# Substitutions in a minibinder against a plasmid stabilization system protein

The target is a plasmid stabilization system protein from Flavobacteriales.

Target sequence: MSYKNLVLSAKASVEIENAIAHYAIVNKTLAIRLEKEIRSGFKAIVANPESFQCRYFEIRIFWLKKFPFGLYYICDNGHINILAFWHTKEDISSKL

Starting binder sequence: GIENLTRADMKEALRILEDPTRELGRNRRIDPKKLAAYMKENPKDAKKLYKILKKAGLKVDNAEQLRQASKKLMIMLFMYARDRSLNQ

A model of the two together, with the target as the first chain:
Amino acid sequence: MSYKNLVLSAKASVEIENAIAHYAIVNKTLAIRLEKEIRSGFKAIVANPESFQCRYFEIRIFWLKKFPFGLYYICDNGHINILAFWHTKEDISSKL
Amino acid sequence: GIENLTRADMKEALRILEDPTRELGRNRRIDPKKLAAYMKENPKDAKKLYKILKKAGLKVDNAEQLRQASKKLMIMLFMYARDRSLNQ
Repeated sequence: MSYKNLVLSAKASVEIENAIAHYAIVNKTLAIRLEKEIRSGFKAIVANPESFQCRYFEIRIFWLKKFPFGLYYICDNGHINILAFWHTKEDISSKL
Repeated sequence: GIENLTRADMKEALRILEDPTRELGRNRRIDPKKLAAYMKENPKDAKKLYKILKKAGLKVDNAEQLRQASKKLMIMLFMYARDRSLNQ
């Protein structure tokens, strides 16, 4: 099911796929749980797009509960763009 | 746009804008009045940020335009950084 006002960027999608594949090598049950948490994250963001913590000015992050990753997104006029799916250790400064 | 910024400009803008984000942005969009006050309390950083915003083509004549320009700049920097990580 796709959300009308949510766009998952191609690069965020690749990051999600890579994270799921990484956990599948370690433990299939963890990969299934990760995928479930990510889908729940999309639902939570759609339901309340302005409720999650801002970082990097007004870029927002939904932190997963059981995995060390965040969904980075922006919200403009009810339109949500998922920009990245990054490990807690990643940041912009290391990538500039 | 971003093409007019050096990597040093980008790093400086990130450094300057992370402080207001931590102090002002909690779970809400940043208050333009508080952002403007923060810049007045940090005049050396403010001068650098205004130069970078101008180089990026972003207009700032008031506190709300400062907030909007800073937001656009951070999105530009985030997109640039994300693209570099995927291509490397």

All structures and effects on binding here are computed predictions, presumably reasonable guesses, but not measurements.

## E18M/F78V

What does E18M/F78V do to the starting design?

The predicted effect is neutral, so the starting design remains the template, the best design so far on which each candidate is built. In binder helix 1, M18 keeps E18's contact with target Y56 but cannot form its salt bridge to R55. In helix 4, F78 spans a largely hydrophobic target patch: Y56, I59, Y72, L83, A84, W86 and I92. Valine reaches only I59 and W86, though a new contact between binder I75 and target I59 may compensate.

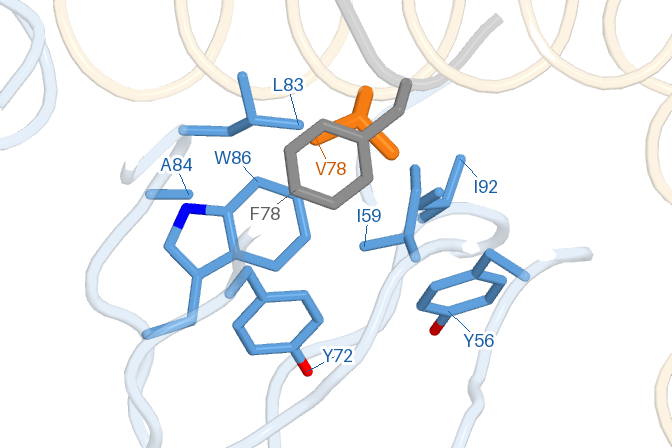
F78V beside target Y56, I59 and W86, with the old side chain gray, the new one orange and target residues blue. Dashes in these pictures mark polar contacts in a single prediction; the text goes by what most predictions agree on, which may be fewer bonds.

## M10A/S70Q

How does the binder respond to M10A/S70Q?

The predicted effect is strongly negative, and the candidate cannot be placed reliably on the target. In the template, M10 in helix 1 rests against target L96, and S70 in helix 4 against target F57. Alanine may remove useful packing, or glutamine may crowd the aromatic ring.

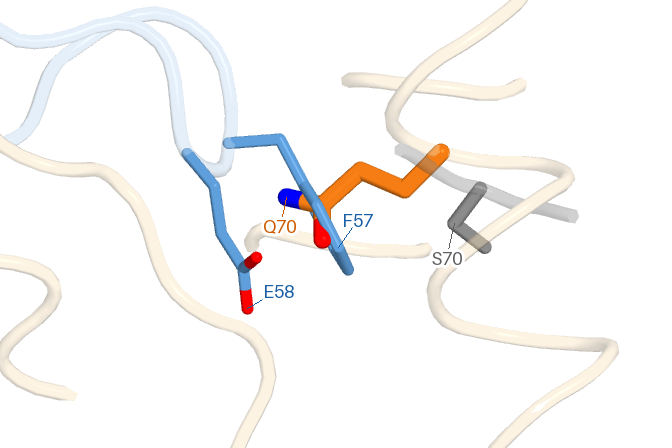
S70Q overlaid on the template's pose, near target F57 and E58.

## R7F/D83W

What comes of adding aromatic rings with R7F/D83W?

This pair has a strongly negative predicted effect. Binder R7 in helix 1 only grazed target L96, and F7 finds no lasting partner. In helix 4, W83 merely brushes target K11, with which D83 formed a salt bridge. Losing that charge pair may matter, but binder I30 also loses its backbone hydrogen bond to target E58, and binder R29 approaches the like-charged target R60.

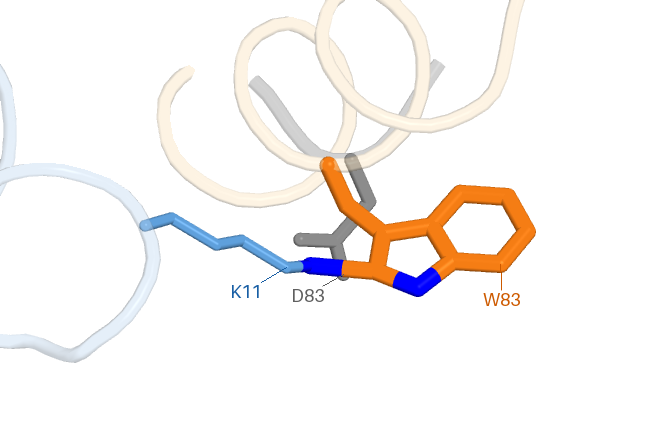
D83W next to target K11.

## K11Y/F78A

How does K11Y/F78A fare?

Its predicted effect is strongly negative, with no dependable binding arrangement. The template's K11, in helix 1, lies against target L96, while its F78 covers the hydrophobic patch. Alanine may be too small for that patch even though valine was tolerated, but the tyrosine could also be responsible.

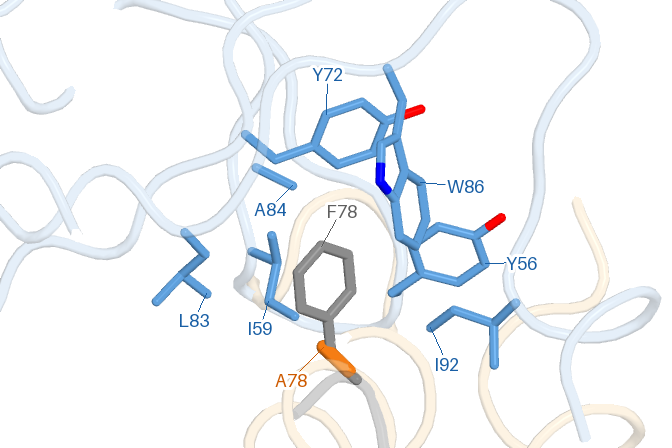
F78A overlaid on the template's pose, among target residues including I59, Y72 and W86.

## G25I/R28D

What happens when G25I/R28D alters the binder's loop?

The predicted effect is large and negative, leaving the binder's placement uncertain. Both original residues lightly touch target C54, and R28 also skims target R60. Such faint contacts do not explain the result; perhaps the loop needs a backbone shape that glycine adopts easily.

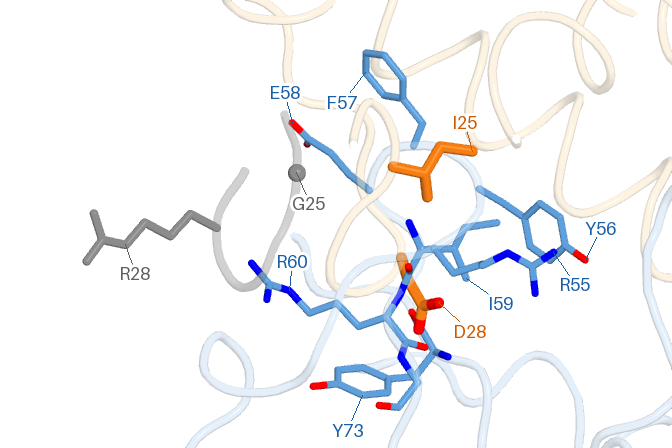
G25I and R28D overlaid on the template's pose, near target R55 through I61 and Y73.

## E18Q/F78M

Does E18Q/F78M change the prediction?

It comes out about even. Binder Q18 gives up the salt bridge to target R55 and the packing on Y56. Binder M78 retains much of the patch, touching target I59, Y72, L83, W86 and I92, which suggests that a flexible hydrophobic chain can stand in for the ring.

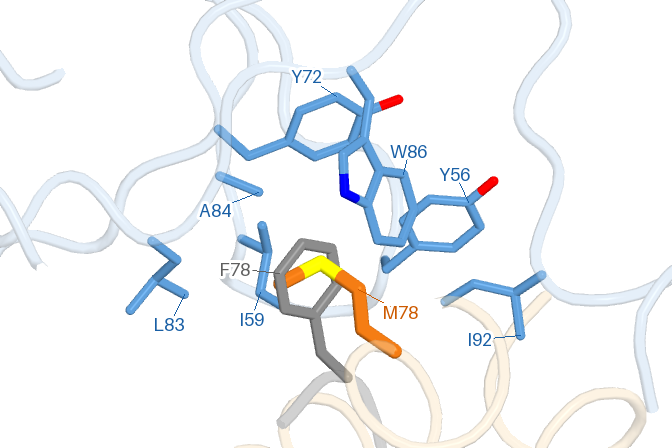
F78M facing target I59, Y72, L83, W86 and I92.

## R29Y/F78V

Where does R29Y/F78V leave the design?

The predicted effect is negligible. In the binder's loop, R29 lay against target E58, whereas Y29 has no consistent contact. Binder V78 touches target I59, L83, W86 and I92. Again, partial coverage of the patch appears sufficient.

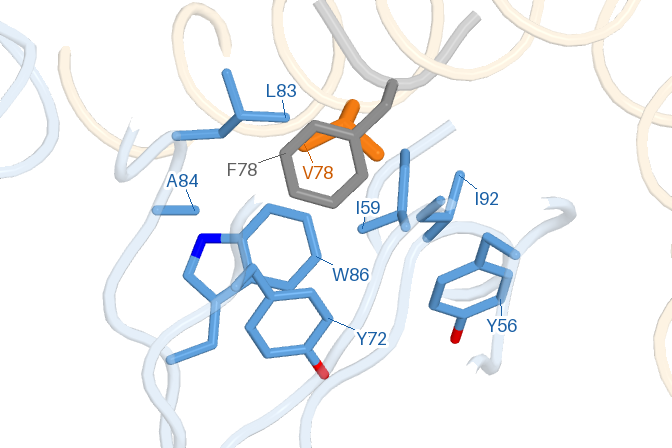
F78V with target I59, L83, W86 and I92.

## R29Y/A81E

What if the pair is R29Y/A81E?

Here the predicted effect is strongly negative, and no trustworthy complex emerges. The template's A81, in helix 4, sits against target I92 and K95. Since R29Y was tolerated alongside F78V, suspicion falls on A81E, which would push a larger, charged group toward the hydrophobic I92.

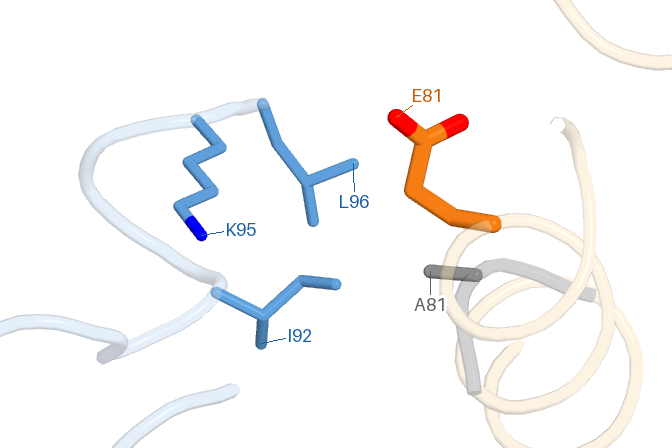
A81E beside target I92, K95 and L96.

## L14V/L86H

What follows from replacing two leucines through L14V/L86H?

The predicted effect is positive, and this candidate becomes the template. In helix 1, L14 touched target Y56, I92 and S93, while V14 keeps only I92. Near the end of helix 4, H86 just grazes target K11, on which L86 packed. These reduced contacts do not explain the gain, and neither substitution can be credited alone.

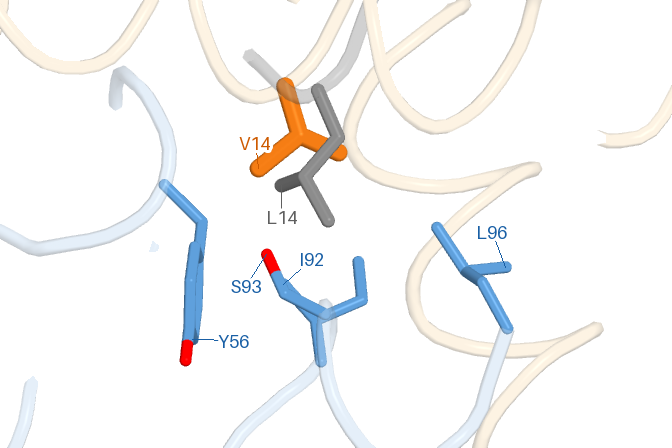
L14V near target Y56, I92, S93 and L96.

## K71I/Y80F

How does K71I/Y80F in helix 4 compare with the new template?

It has a negative predicted effect. Binder I71 still lies against target F57 and E58 but lacks lysine's salt bridges to E58 and D76. Binder F80 meets target L96 just as tyrosine did. The missing charge seems the likelier cause, though hydrogen bonds from binder T21 and I30 to the target also disappear.

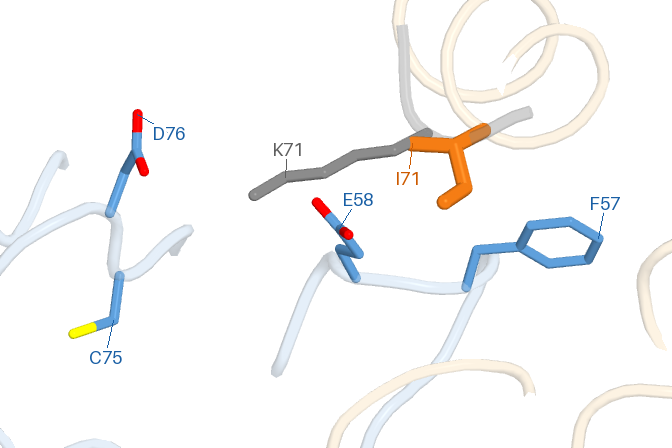
K71I with target F57, E58, C75 and D76.

## N27V/I75T

What does N27V/I75T bring?

The effect is predicted to be negative. Binder loop residue N27 made a backbone hydrogen bond to target R60, whereas V27 only brushes target R55. In helix 4, T75 trades isoleucine's packing on target I59 and I74 for a hydrogen bond to E58. Binder T21 also loses its hold on target R55 and F57, so the new bond may not repay the losses.

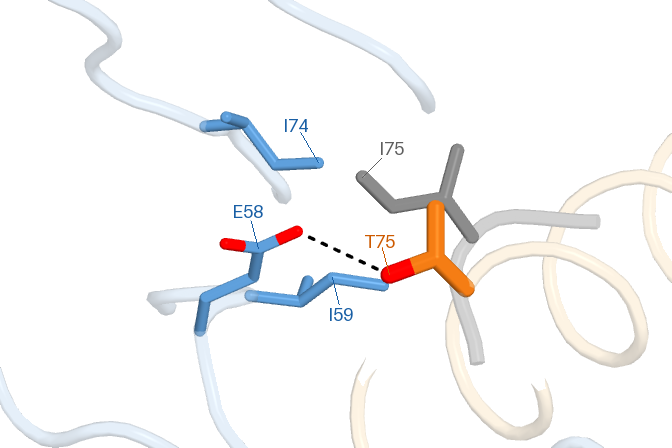
I75T beside target E58, I59 and I74.

## G25L/R82V

How does G25L/R82V turn out?

The predicted effect is strongly negative, with no convincing placement on the target. In the template, G25 skims target C54, while R82 in helix 4 packs against target K11 and W86 and hydrogen bonds to the backbone of L83. Either substitution could be responsible, although the resemblance to G25I/R28D suggests the loss of glycine.

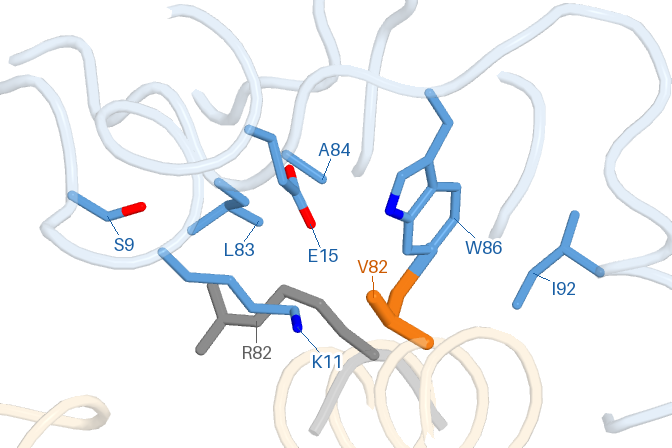
R82V among target K11, E15, L83 and W86.

## V14R/I30V

What is the result of V14R/I30V?

A strongly negative effect is predicted, and the bound arrangement is unresolved. Binder V14 rested on target I92, a nonpolar partner that probably suits arginine poorly. In the binder's loop, I30 packed against target F57 and E58 and made a backbone hydrogen bond to E58. Shortening it might loosen that fit.

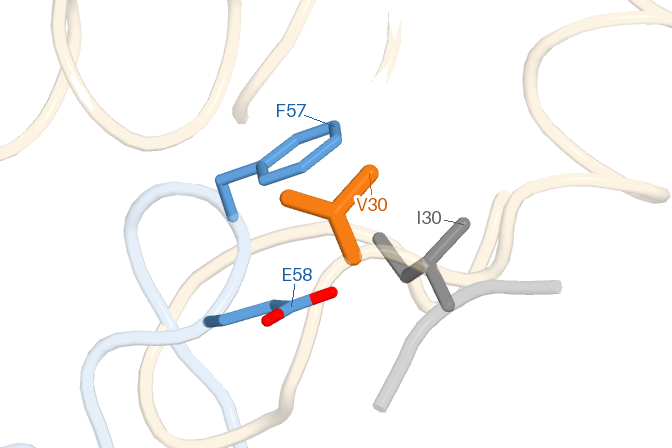
I30V overlaid on the template's pose, beside target F57 and E58.

## T21S/F78V

Do the smaller side chains of T21S/F78V make a difference?

They do, and the predicted effect is negative. In helix 1, S21 keeps threonine's packing on target F57 and the hydrogen bond to its backbone, but loses C54 and R55. Binder V78 holds target Y56, I59, W86 and I92. Because F78V appeared in neutral candidates, threonine's missing methyl group is the likelier cause, though the template has since changed.

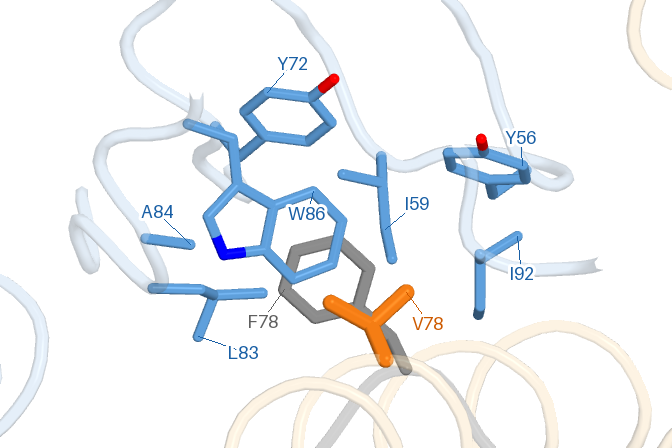
F78V against target Y56, I59, W86 and I92.

## R7N/A81Q

How does the design take R7N/A81Q?

Its predicted effect is strongly negative, and the binder finds no reliable position. Binder R7 had only a glancing contact with target L96, but A81 nestles among target I92, K95 and L96. Candidates carrying glutamate and glutamine here fare alike, suggesting a problem of size more than charge, although neither substitution was tried alone.

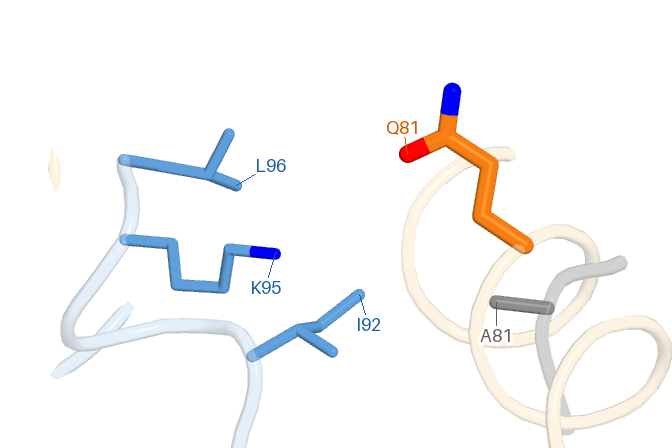
A81Q near target I92, K95 and L96.

## K11Q/L77R

What happens with K11Q/L77R?

The predicted effect is large and negative, and the binder shifts on the target. Binder Q11 loses the contact with target L96. In helix 4, L77 lightly touched target I92 and L96, while R77 hydrogen bonds to target Y56. Binder M10 and L17 come away from target L96 and F57, respectively, so new polar contacts seem to arrive at the expense of hydrophobic packing.

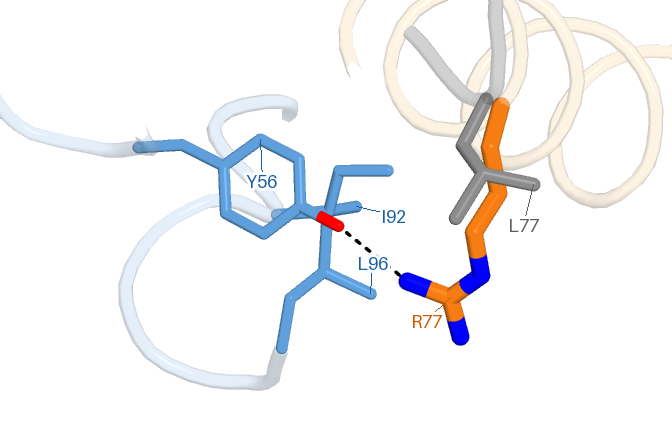
L77R with target Y56, I92 and L96.

## E18Q/R82V

What does the combination E18Q/R82V do?

Its predicted effect is positive, and both substitutions pass into the template. Binder Q18 drops the salt bridge to target R55 and only grazes Y56. Binder V82 keeps the packing on target K11 and W86 without the hydrogen bond to L83, and binder H86 now settles against target K11 and V14.

Removing a positive charge beside target K11 may help, especially as E18Q earlier belonged to a neutral pair, but neither substitution is isolated. The result also points toward G25L as the trouble in G25L/R82V.

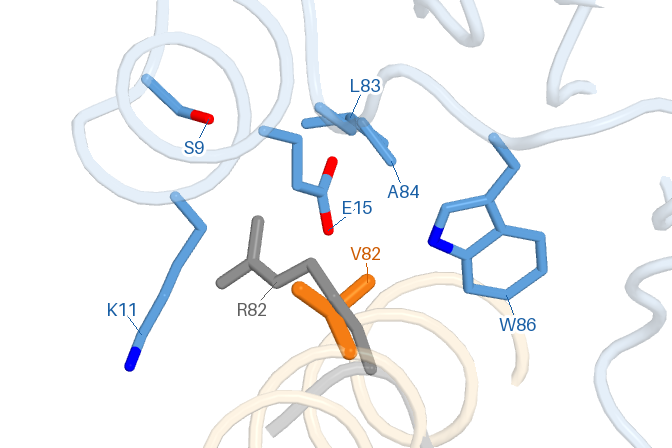
R82V beside target K11, L83 and W86.

## K72R/Y80V

How does K72R/Y80V in helix 4 compare?

The predicted effect is neutral, so the template stays. Neither lysine nor arginine at binder position 72 steadily contacts the target, and V80 meets target L96 as tyrosine did. Binder A81 gains contact with target I92, while binder R84 loses its hydrogen bond to the backbone of target K95, changes that may offset each other.

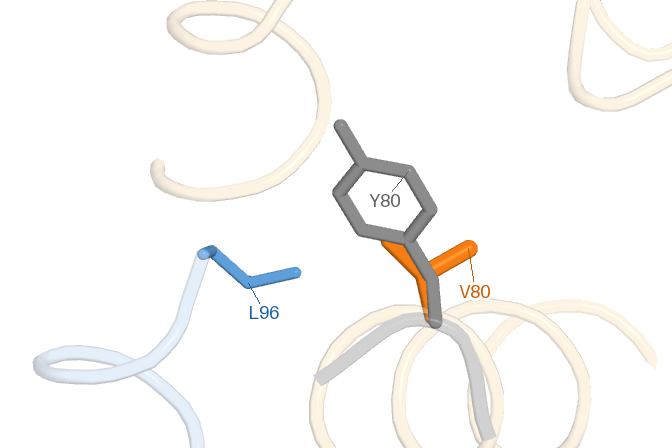
Y80V next to target L96.

## The resulting design

The best design carries L14V/E18Q/R82V/L86H. Their combined predicted effect is strongly positive relative to the start, and the interface is modelled with confidence.

Final binder sequence: GIENLTRADMKEAVRILQDPTRELGRNRRIDPKKLAAYMKENPKDAKKLYKILKKAGLKVDNAEQLRQASKKLMIMLFMYAVDRSHNQ

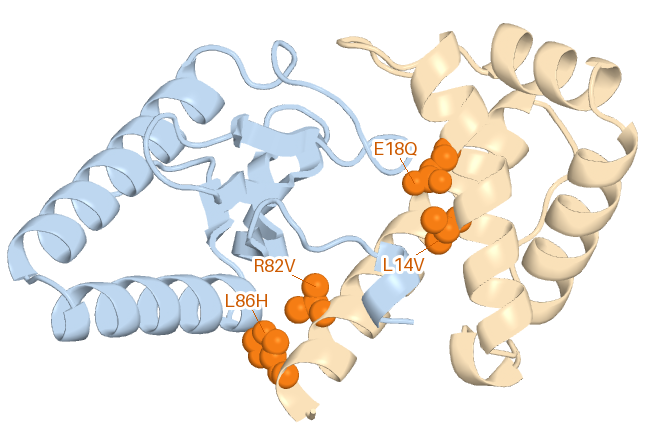
The whole final complex, with the target pale blue, the binder pale orange and side chains that differ from the start as orange spheres.

## What this target wants from a binder

The predictions favor a close wrap around target Y56, F57 and E58, supplied by binder L17, T21, I30, L35, R67, S70, K71 and M74. Threonine appears preferable at 21, as does a positive charge at 71 facing target E58 and D76.

Hydrophobic side chains seem suited to binder positions 75 and 78, over the patch around target I59. Phenylalanine at 78 covers the most, though methionine and valine can be tolerated. Near target I92, K95 and L96, the favored design keeps binder M10 and K11, with valine at 14 and a small alanine at 81; position 80 seems more permissive. Around target K11, it uses a nonpolar V82, an acidic D83 and H86, which hydrogen bonds to target E15. The salt bridge from binder position 18 appears dispensable.

The predictions argue against bulky replacements for binder G25, S70, A81 or D83, arginine at 14 or 77, and alanine at 10 or 78. Because all substitutions came in pairs, each of these single-position preferences remains an inference.